Minibinder variants against a DUF2384 domain-containing protein

The target was a DUF2384 domain-containing protein from the FCB group of bacteria, possibly one domain of a longer chain. Its site comprised the last helix and C-terminal tail, together with neighbouring helix and loop residues.

Target sequence: MSPSSKKKNKPIGTYVWASEGAKPLAASTISADAPSGPSYGSSAGLSFKDTGTLIRQLKRGLPMTAFDDLQGAMAVPAKTLASAANIAVRTLNRRRKEGRLQTDESERLFRIAVLYDRAIEVLGDQERARAWFKEPKKALGMKTPLQYADTEPGAREVENLLGRLEYGVFS

Starting binder, a 72-residue, three-helix design: SLEELMRAKIRRNVGRGQALAAKFGTRAEFRAKIERNVRDVFEGILGVRSEEAIQAFTSHIVDKFWGAKEAQ

Folding the sequences together gives this model.
Amino acid sequence: MSPSSKKKNKPIGTYVWASEGAKPLAASTISADAPSGPSYGSSAGLSFKDTGTLIRQLKRGLPMTAFDDLQGAMAVPAKTLASAANIAVRTLNRRRKEGRLQTDESERLFRIAVLYDRAIEVLGDQERARAWFKEPKKALGMKTPLQYADTEPGAREVENLLGRLEYGVFS
Amino acid sequence: SLEELMRAKIRRNVGRGQALAAKFGTRAEFRAKIERNVRDVFEGILGVRSEEAIQAFTSHIVDKFWGAKEAQ
């Protein structure tokens, strides 16, 4: 599937883990244009028409409503989501007073949001995506996908797993 | 349901299924490949260990894509 074989496509393809100006996924090629539409970051309450708008929002810092929306969509404790985004609880409390995340925190939260939106798409509904993200996986050393997504390589492996689920029957 | 999920994946991936079937000279070779793939997805990713489900879905894919190949 794997995105590693057929989607040679800068700016073409299905998935981008980082911002559109960042590293392409190892398993895929993907359009330089961000995926558009409600599923790209929509679980965090985000909507983007193009890569430039995404970059500006990330640099400005996502609003704390993005964290809260994603937390609600995934049905996880705030501490659990913060851990996956590498945001200490004390830092999170400060961000709530400030109203916005910092750029790096925003990029990490967005990475998780994109993974989750993709899981909804691949698994067909939100309840299945929620359960999948919370269950330990043998392929992830008995960590949950959410636990594994706390690093960029780990997030890439979670995306690869979703790709195997989507395309693996025909790979 | 699992059936609905997997039928949706077949619909989204018709071209990949056709391309894969074209790589094999016999139905049996194609079926063996599909069964390995289905088992990996069901057991390895979805946690589904039902041999009945694996075999039923494998047969469904083989009938669809090998049948279509022979009709061409």

All structures and binding outcomes here were predicted by computer, and none was measured.

1. K33Q+I34L left predicted affinity about level with the start, which remained the running best. Gln33 lost the hydrogen bond that lysine had made to the backbone of target Ser171, while Leu34 leaned more fully on target Val169. The pose shifted, and the two effects may have cancelled.

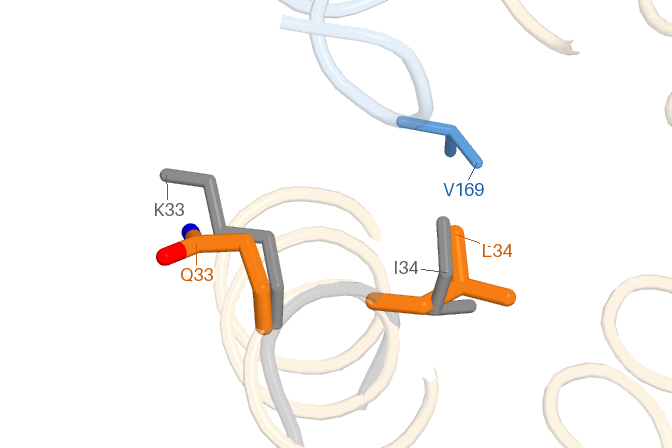
K33Q+I34L near target Val169, with the old binder overlaid on the new pose, old side chains gray, new ones orange and target residues blue. Only one of the repeated predictions is pictured each time, with dashes for its possible hydrogen bonds; the text goes by what most predictions agree on, which may be fewer bonds.

2. I10M+F57I raised predicted affinity and became the running best. Ile10 had only grazed target Phe170, whereas the longer, flexible Met10 lay against its ring. Position 57 in helix 3 had no stable target contact either way, so methionine was the likelier contributor, though the pairing left this open.

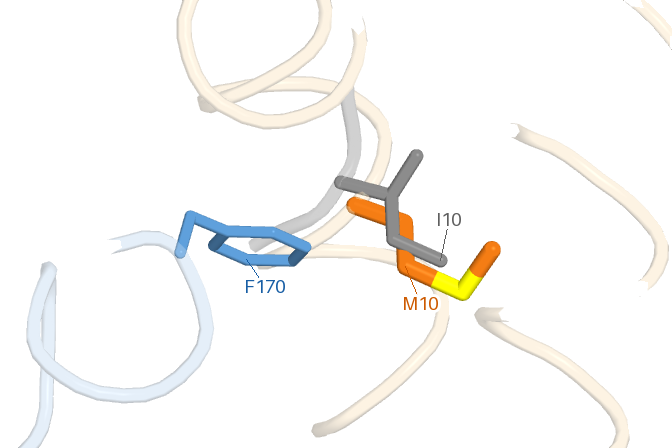
I10M beside target Phe170.

3. R49D was predicted to strengthen binding and was kept. Neither side chain at this binder loop position held a target contact. Elsewhere, binder Gly44 gained a backbone hydrogen bond to target Ala139, and Lys9 settled against target Leu165 and Glu166, suggesting an indirect effect of the charge reversal.

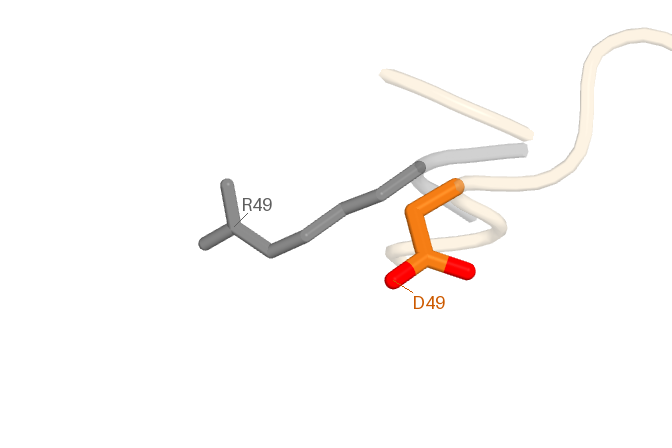
R49D, with no target residue near enough to draw.

4. E4D made no appreciable difference to predicted binding and was dropped. Glu4 in helix 1 had only brushed target Arg128, so the shorter aspartate probably had little to lose.

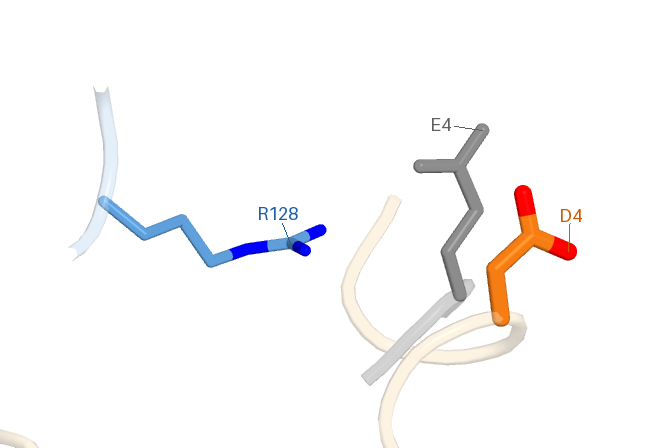
E4D near target Arg128.

5. R16K+L46P gave a far poorer predicted binder and was rejected. Lys16 kept arginine's contact with target Tyr167 and added Phe170. Pro46 retained a backbone hydrogen bond to target Lys137 but traded hydrophobic Leu165 for Glu135, in a different pose. Proline may have distorted helix 2, although neither replacement was tested alone.

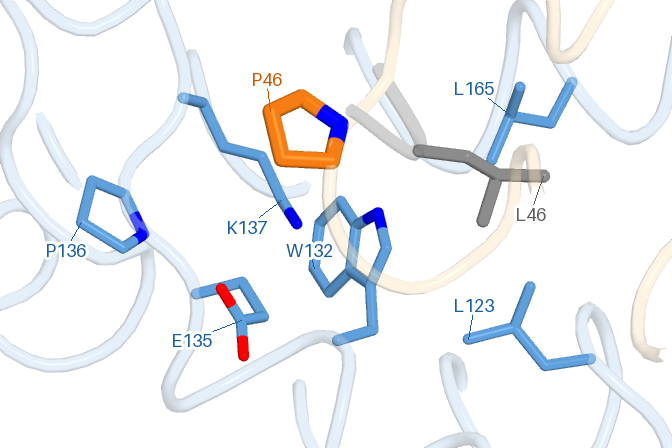
L46P among target Glu135, Lys137 and Leu165.

6. With K9A+M10I, predicted affinity fell sharply, and the running best stood. Binder Lys9 had formed a salt bridge with target Glu166 and hydrogen bonds to the backbones of Val122 and Leu165, none of which alanine's methyl group could supply. Ile10 still touched target Phe170. The missing polar contacts were a plausible cause, but removing methionine may also have mattered.

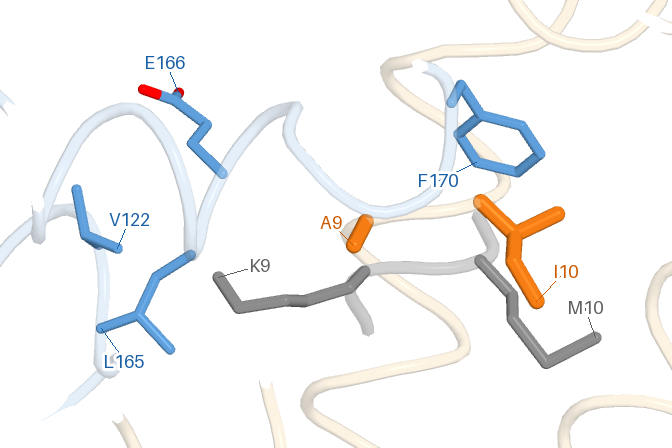
K9A+M10I with target Val122, Leu165, Glu166 and Phe170.

7. G44R brought a predicted gain and was carried forward. In helix 2, Arg44 preserved glycine's backbone hydrogen bonds with target Lys138 and Ala139 and laid a side chain against both. Binder Asn13 also gained a hydrogen bond to target Glu166. The added packing, perhaps with a steadier helix, apparently outweighed the nearby positive charge of target Arg164.

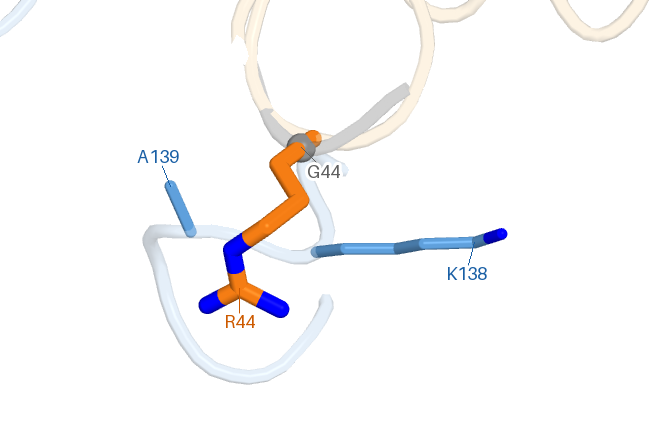
G44R beside target Lys138 and Ala139.

8. The N37E+F65V design was less likely to bind, by the model, and was set aside. Binder Asn37 had hydrogen-bonded to the backbones of target Gly168, Val169 and Ser171. Glutamate, lacking the amide's donor group, kept only the packing against Val169. The smaller Val65 lost phenylalanine's contact with target Phe170, so either replacement could have loosened the hold on the tail.

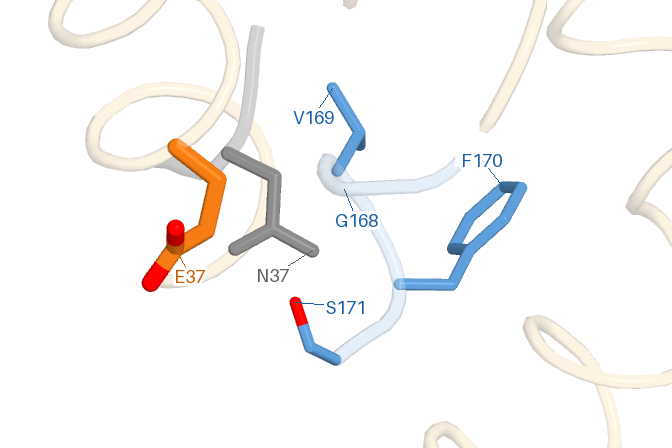
N37E with target Gly168, Val169, Phe170 and Ser171.

9. V38Y+I45Y produced a large predicted loss and was discarded. Both helix 2 positions kept their partners, Tyr38 against target Val169 and Tyr45 against Leu161, Arg164 and Leu165, with Ala139 added. However, binder Asp40 lost its salt bridge to target Arg164, and Val41 left target Leu165. One or both rings may have been too bulky for this closely fitted face.

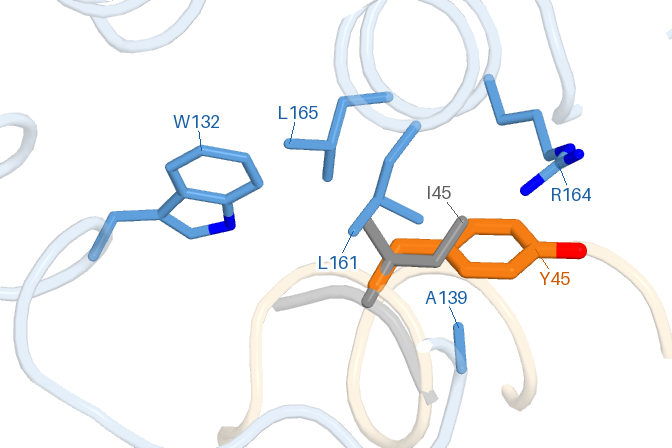
I45Y among target Trp132, Ala139, Leu161, Arg164 and Leu165.

10. H60E+I61V made a better predicted binder, the new running best. Though smaller, Val61 in helix 3 rested on target Val169 and Phe170, which isoleucine had scarcely reached. Binder Met6 also gained contact with Val169, and Lys9 with Phe170. A closer fit around the tail was plausible, but Glu60 could have helped despite having no steady target contact.

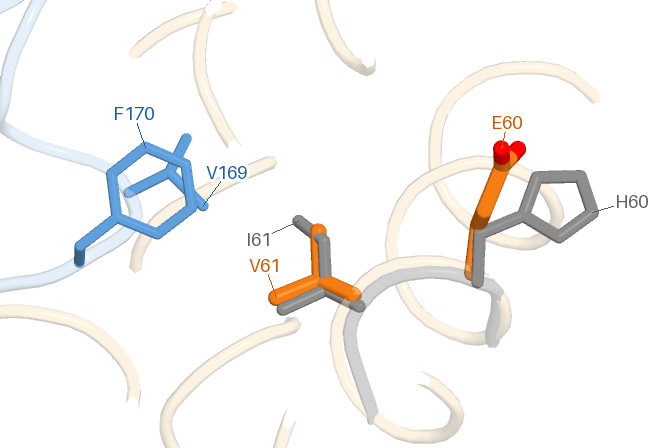
H60E+I61V near target Val169 and Phe170.

11. L20P+E43W was predicted to weaken binding greatly and was not kept. Pro20 held on to target Phe170 but lost Ser171, while Trp43 made fuller contact with target Lys138 than glutamate had. Proline lacks a backbone NH and may have disrupted helix 1, where Asn13 lost a hydrogen bond to target Glu166.

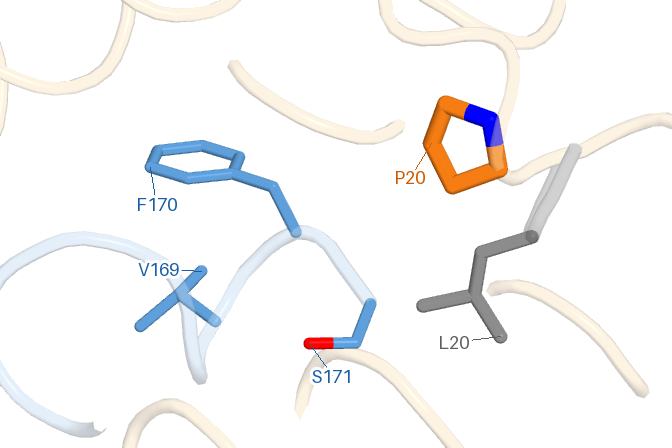
L20P with target Val169, Phe170 and Ser171.

12. M10V lowered predicted affinity, so methionine stayed. Val10 still met target Phe170, but binder Met6 and Lys9 lost their contacts with Val169 and Phe170, respectively. Together with the isoleucine designs, this suggested that a beta-branched side chain fitted here less well than methionine.

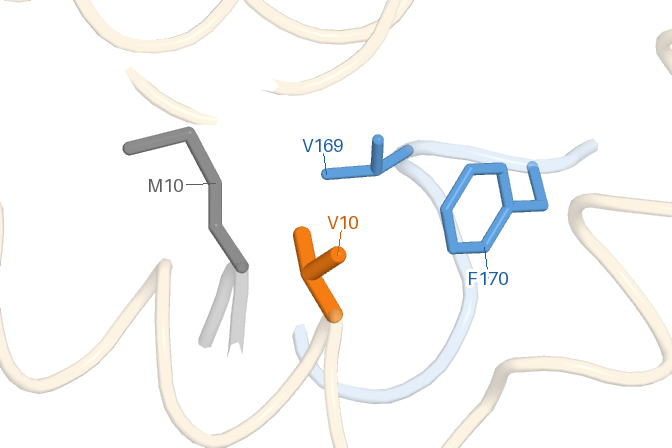
M10V beside target Val169 and Phe170.

13. L20Y resulted in a predicted loss and was dropped. Tyr20 kept leucine's packing against target Phe170 and Ser171 and added a hydrogen bond to the Ser171 backbone. Yet binder Met6, Lys9 and Met10 all lost their tail contacts, so accommodating the ring probably cost more than the new bond returned.

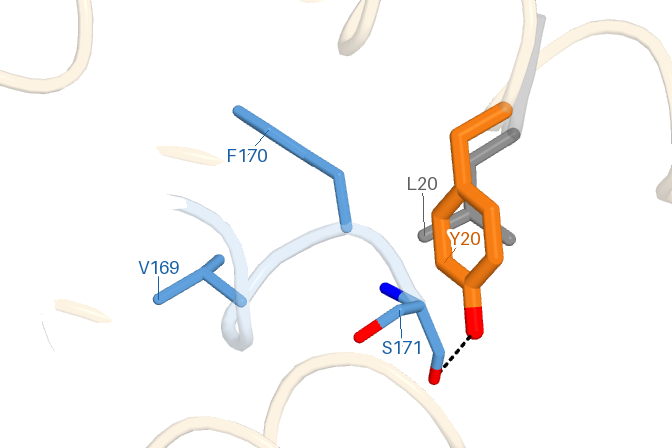
L20Y with target Val169, Phe170 and Ser171.

14. After G17A+R44Q, predicted binding was essentially unchanged, and neither replacement was adopted. Ala17 in helix 1 placed a methyl group against target Phe170. Gln44 kept the backbone hydrogen bonds to target Lys138 and Ala139 but gave up arginine's packing, and binder Phe65 left Phe170. These changes may have offset each other.

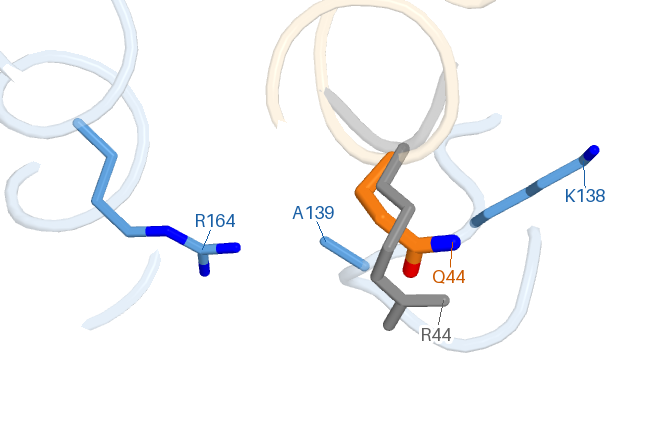
R44Q near target Lys138, Ala139 and Arg164.

15. S1Y+M10F yielded a poorer predicted binder and was rejected. At the binder's N-terminus, Tyr1 lay against target Arg128, which serine had only skimmed, and Phe10 reached target Val169 as well as Phe170. Binder Met6, Lys9 and Leu20 each lost a tail contact, possibly through crowding by the rigid Phe10 ring, though its effect was not isolated.

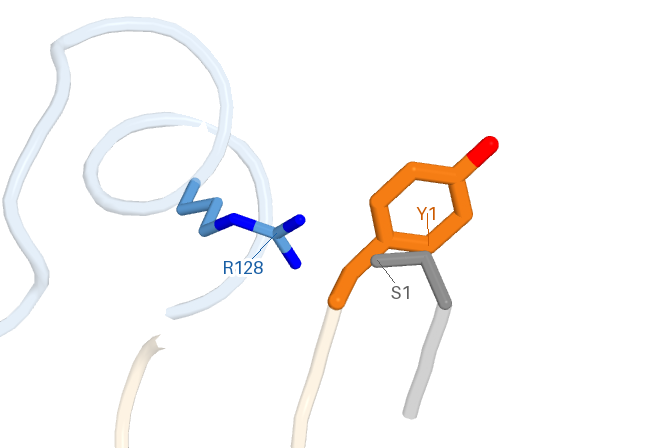
S1Y beside target Arg128.

16. L5P was about neutral for predicted affinity, and the running best stood. Binder position 5 switched from target Leu123 to Arg128, and Lys9 lost its salt bridge to target Glu166. The contacts did not explain this tolerance, although proline is often less disruptive near the start of a helix.

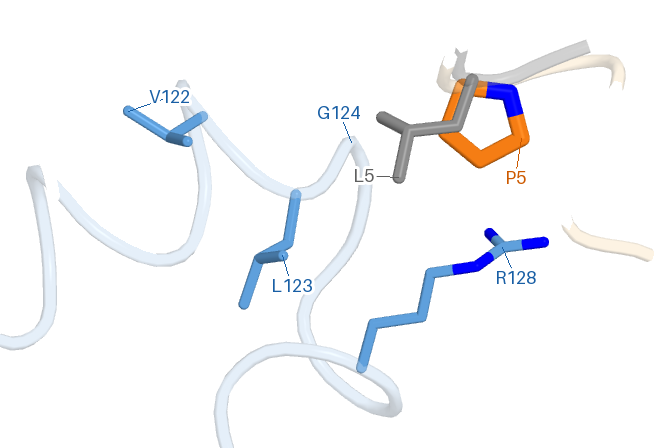
L5P with target Val122, Leu123, Gly124 and Arg128.

17. K9Y made the design far less likely to bind, by the model, and was not kept. Tyr9 formed hydrogen bonds to the backbones of target Glu166, Gly168 and Val169, but gave up lysine's bond to Val122 and its salt bridge to Glu166. The pose shifted, and binder Arg12 lost its own bridge to Glu166. As with alanine, a neutral residue seemed unable to do lysine's job.

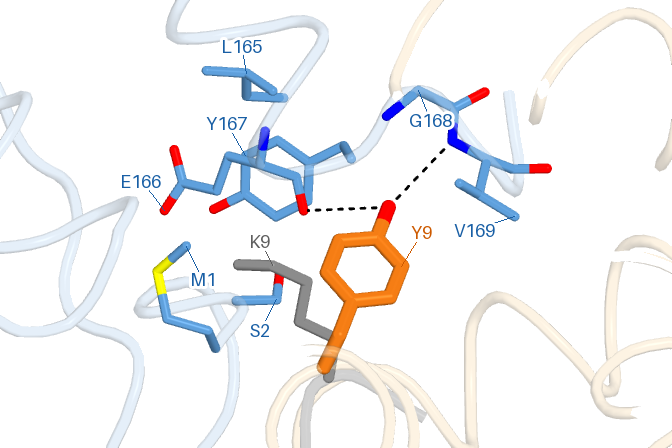
K9Y near target Glu166, Gly168 and Val169, with the old binder overlaid on the new pose.

The best overall was design 10, a far better predicted binder than the start, with a confidently modelled interface. It carried I10M+G44R+R49D+F57I+H60E+I61V.

Final sequence: SLEELMRAKMRRNVGRGQALAAKFGTRAEFRAKIERNVRDVFERILGVDSEEAIQAITSEVVDKFWGAKEAQ

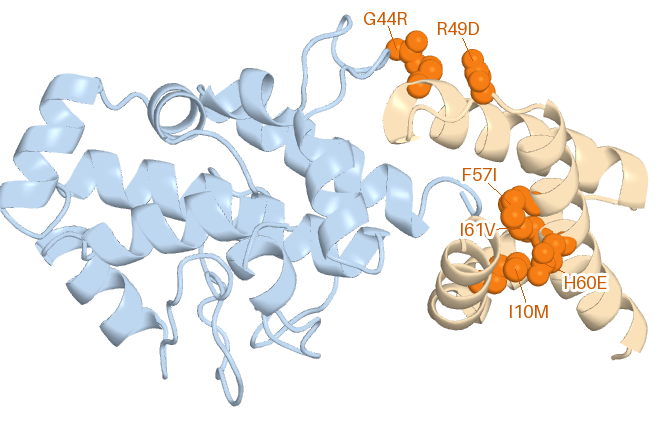
The final complex, with the target pale blue, the binder pale orange and side chains that differ from the start as orange spheres.

The predictions favored a binder that enclosed target Val169 and Phe170 in well-fitted hydrophobic side chains: flexible Met10 and aliphatic Leu20, supported by Met6, Val38, Val61 and Phe65. Around them, the favored polar contacts came from positive Lys9 and Arg12 and the Asn13 amide facing target Glu166, and from Asn37 bonding to the tail's backbone. Along helix 2, aliphatic Val41, Ile45 and Leu46 covered target Leu165, while the long Arg44 side chain lay on target Lys138 and Ala139. Aspartate was preferred to arginine at binder position 49, outside the interface.

The predictions argued against valine at binder position 10, tyrosine at 20 and removing Lys9. Less certainly, because the replacements came in pairs, they disfavored aromatic rings at 10, 38 and 45, proline at 20 and 46, and giving up Asn37 or Phe65. A new contact was generally a poor trade when it displaced several existing ones around the target's tail.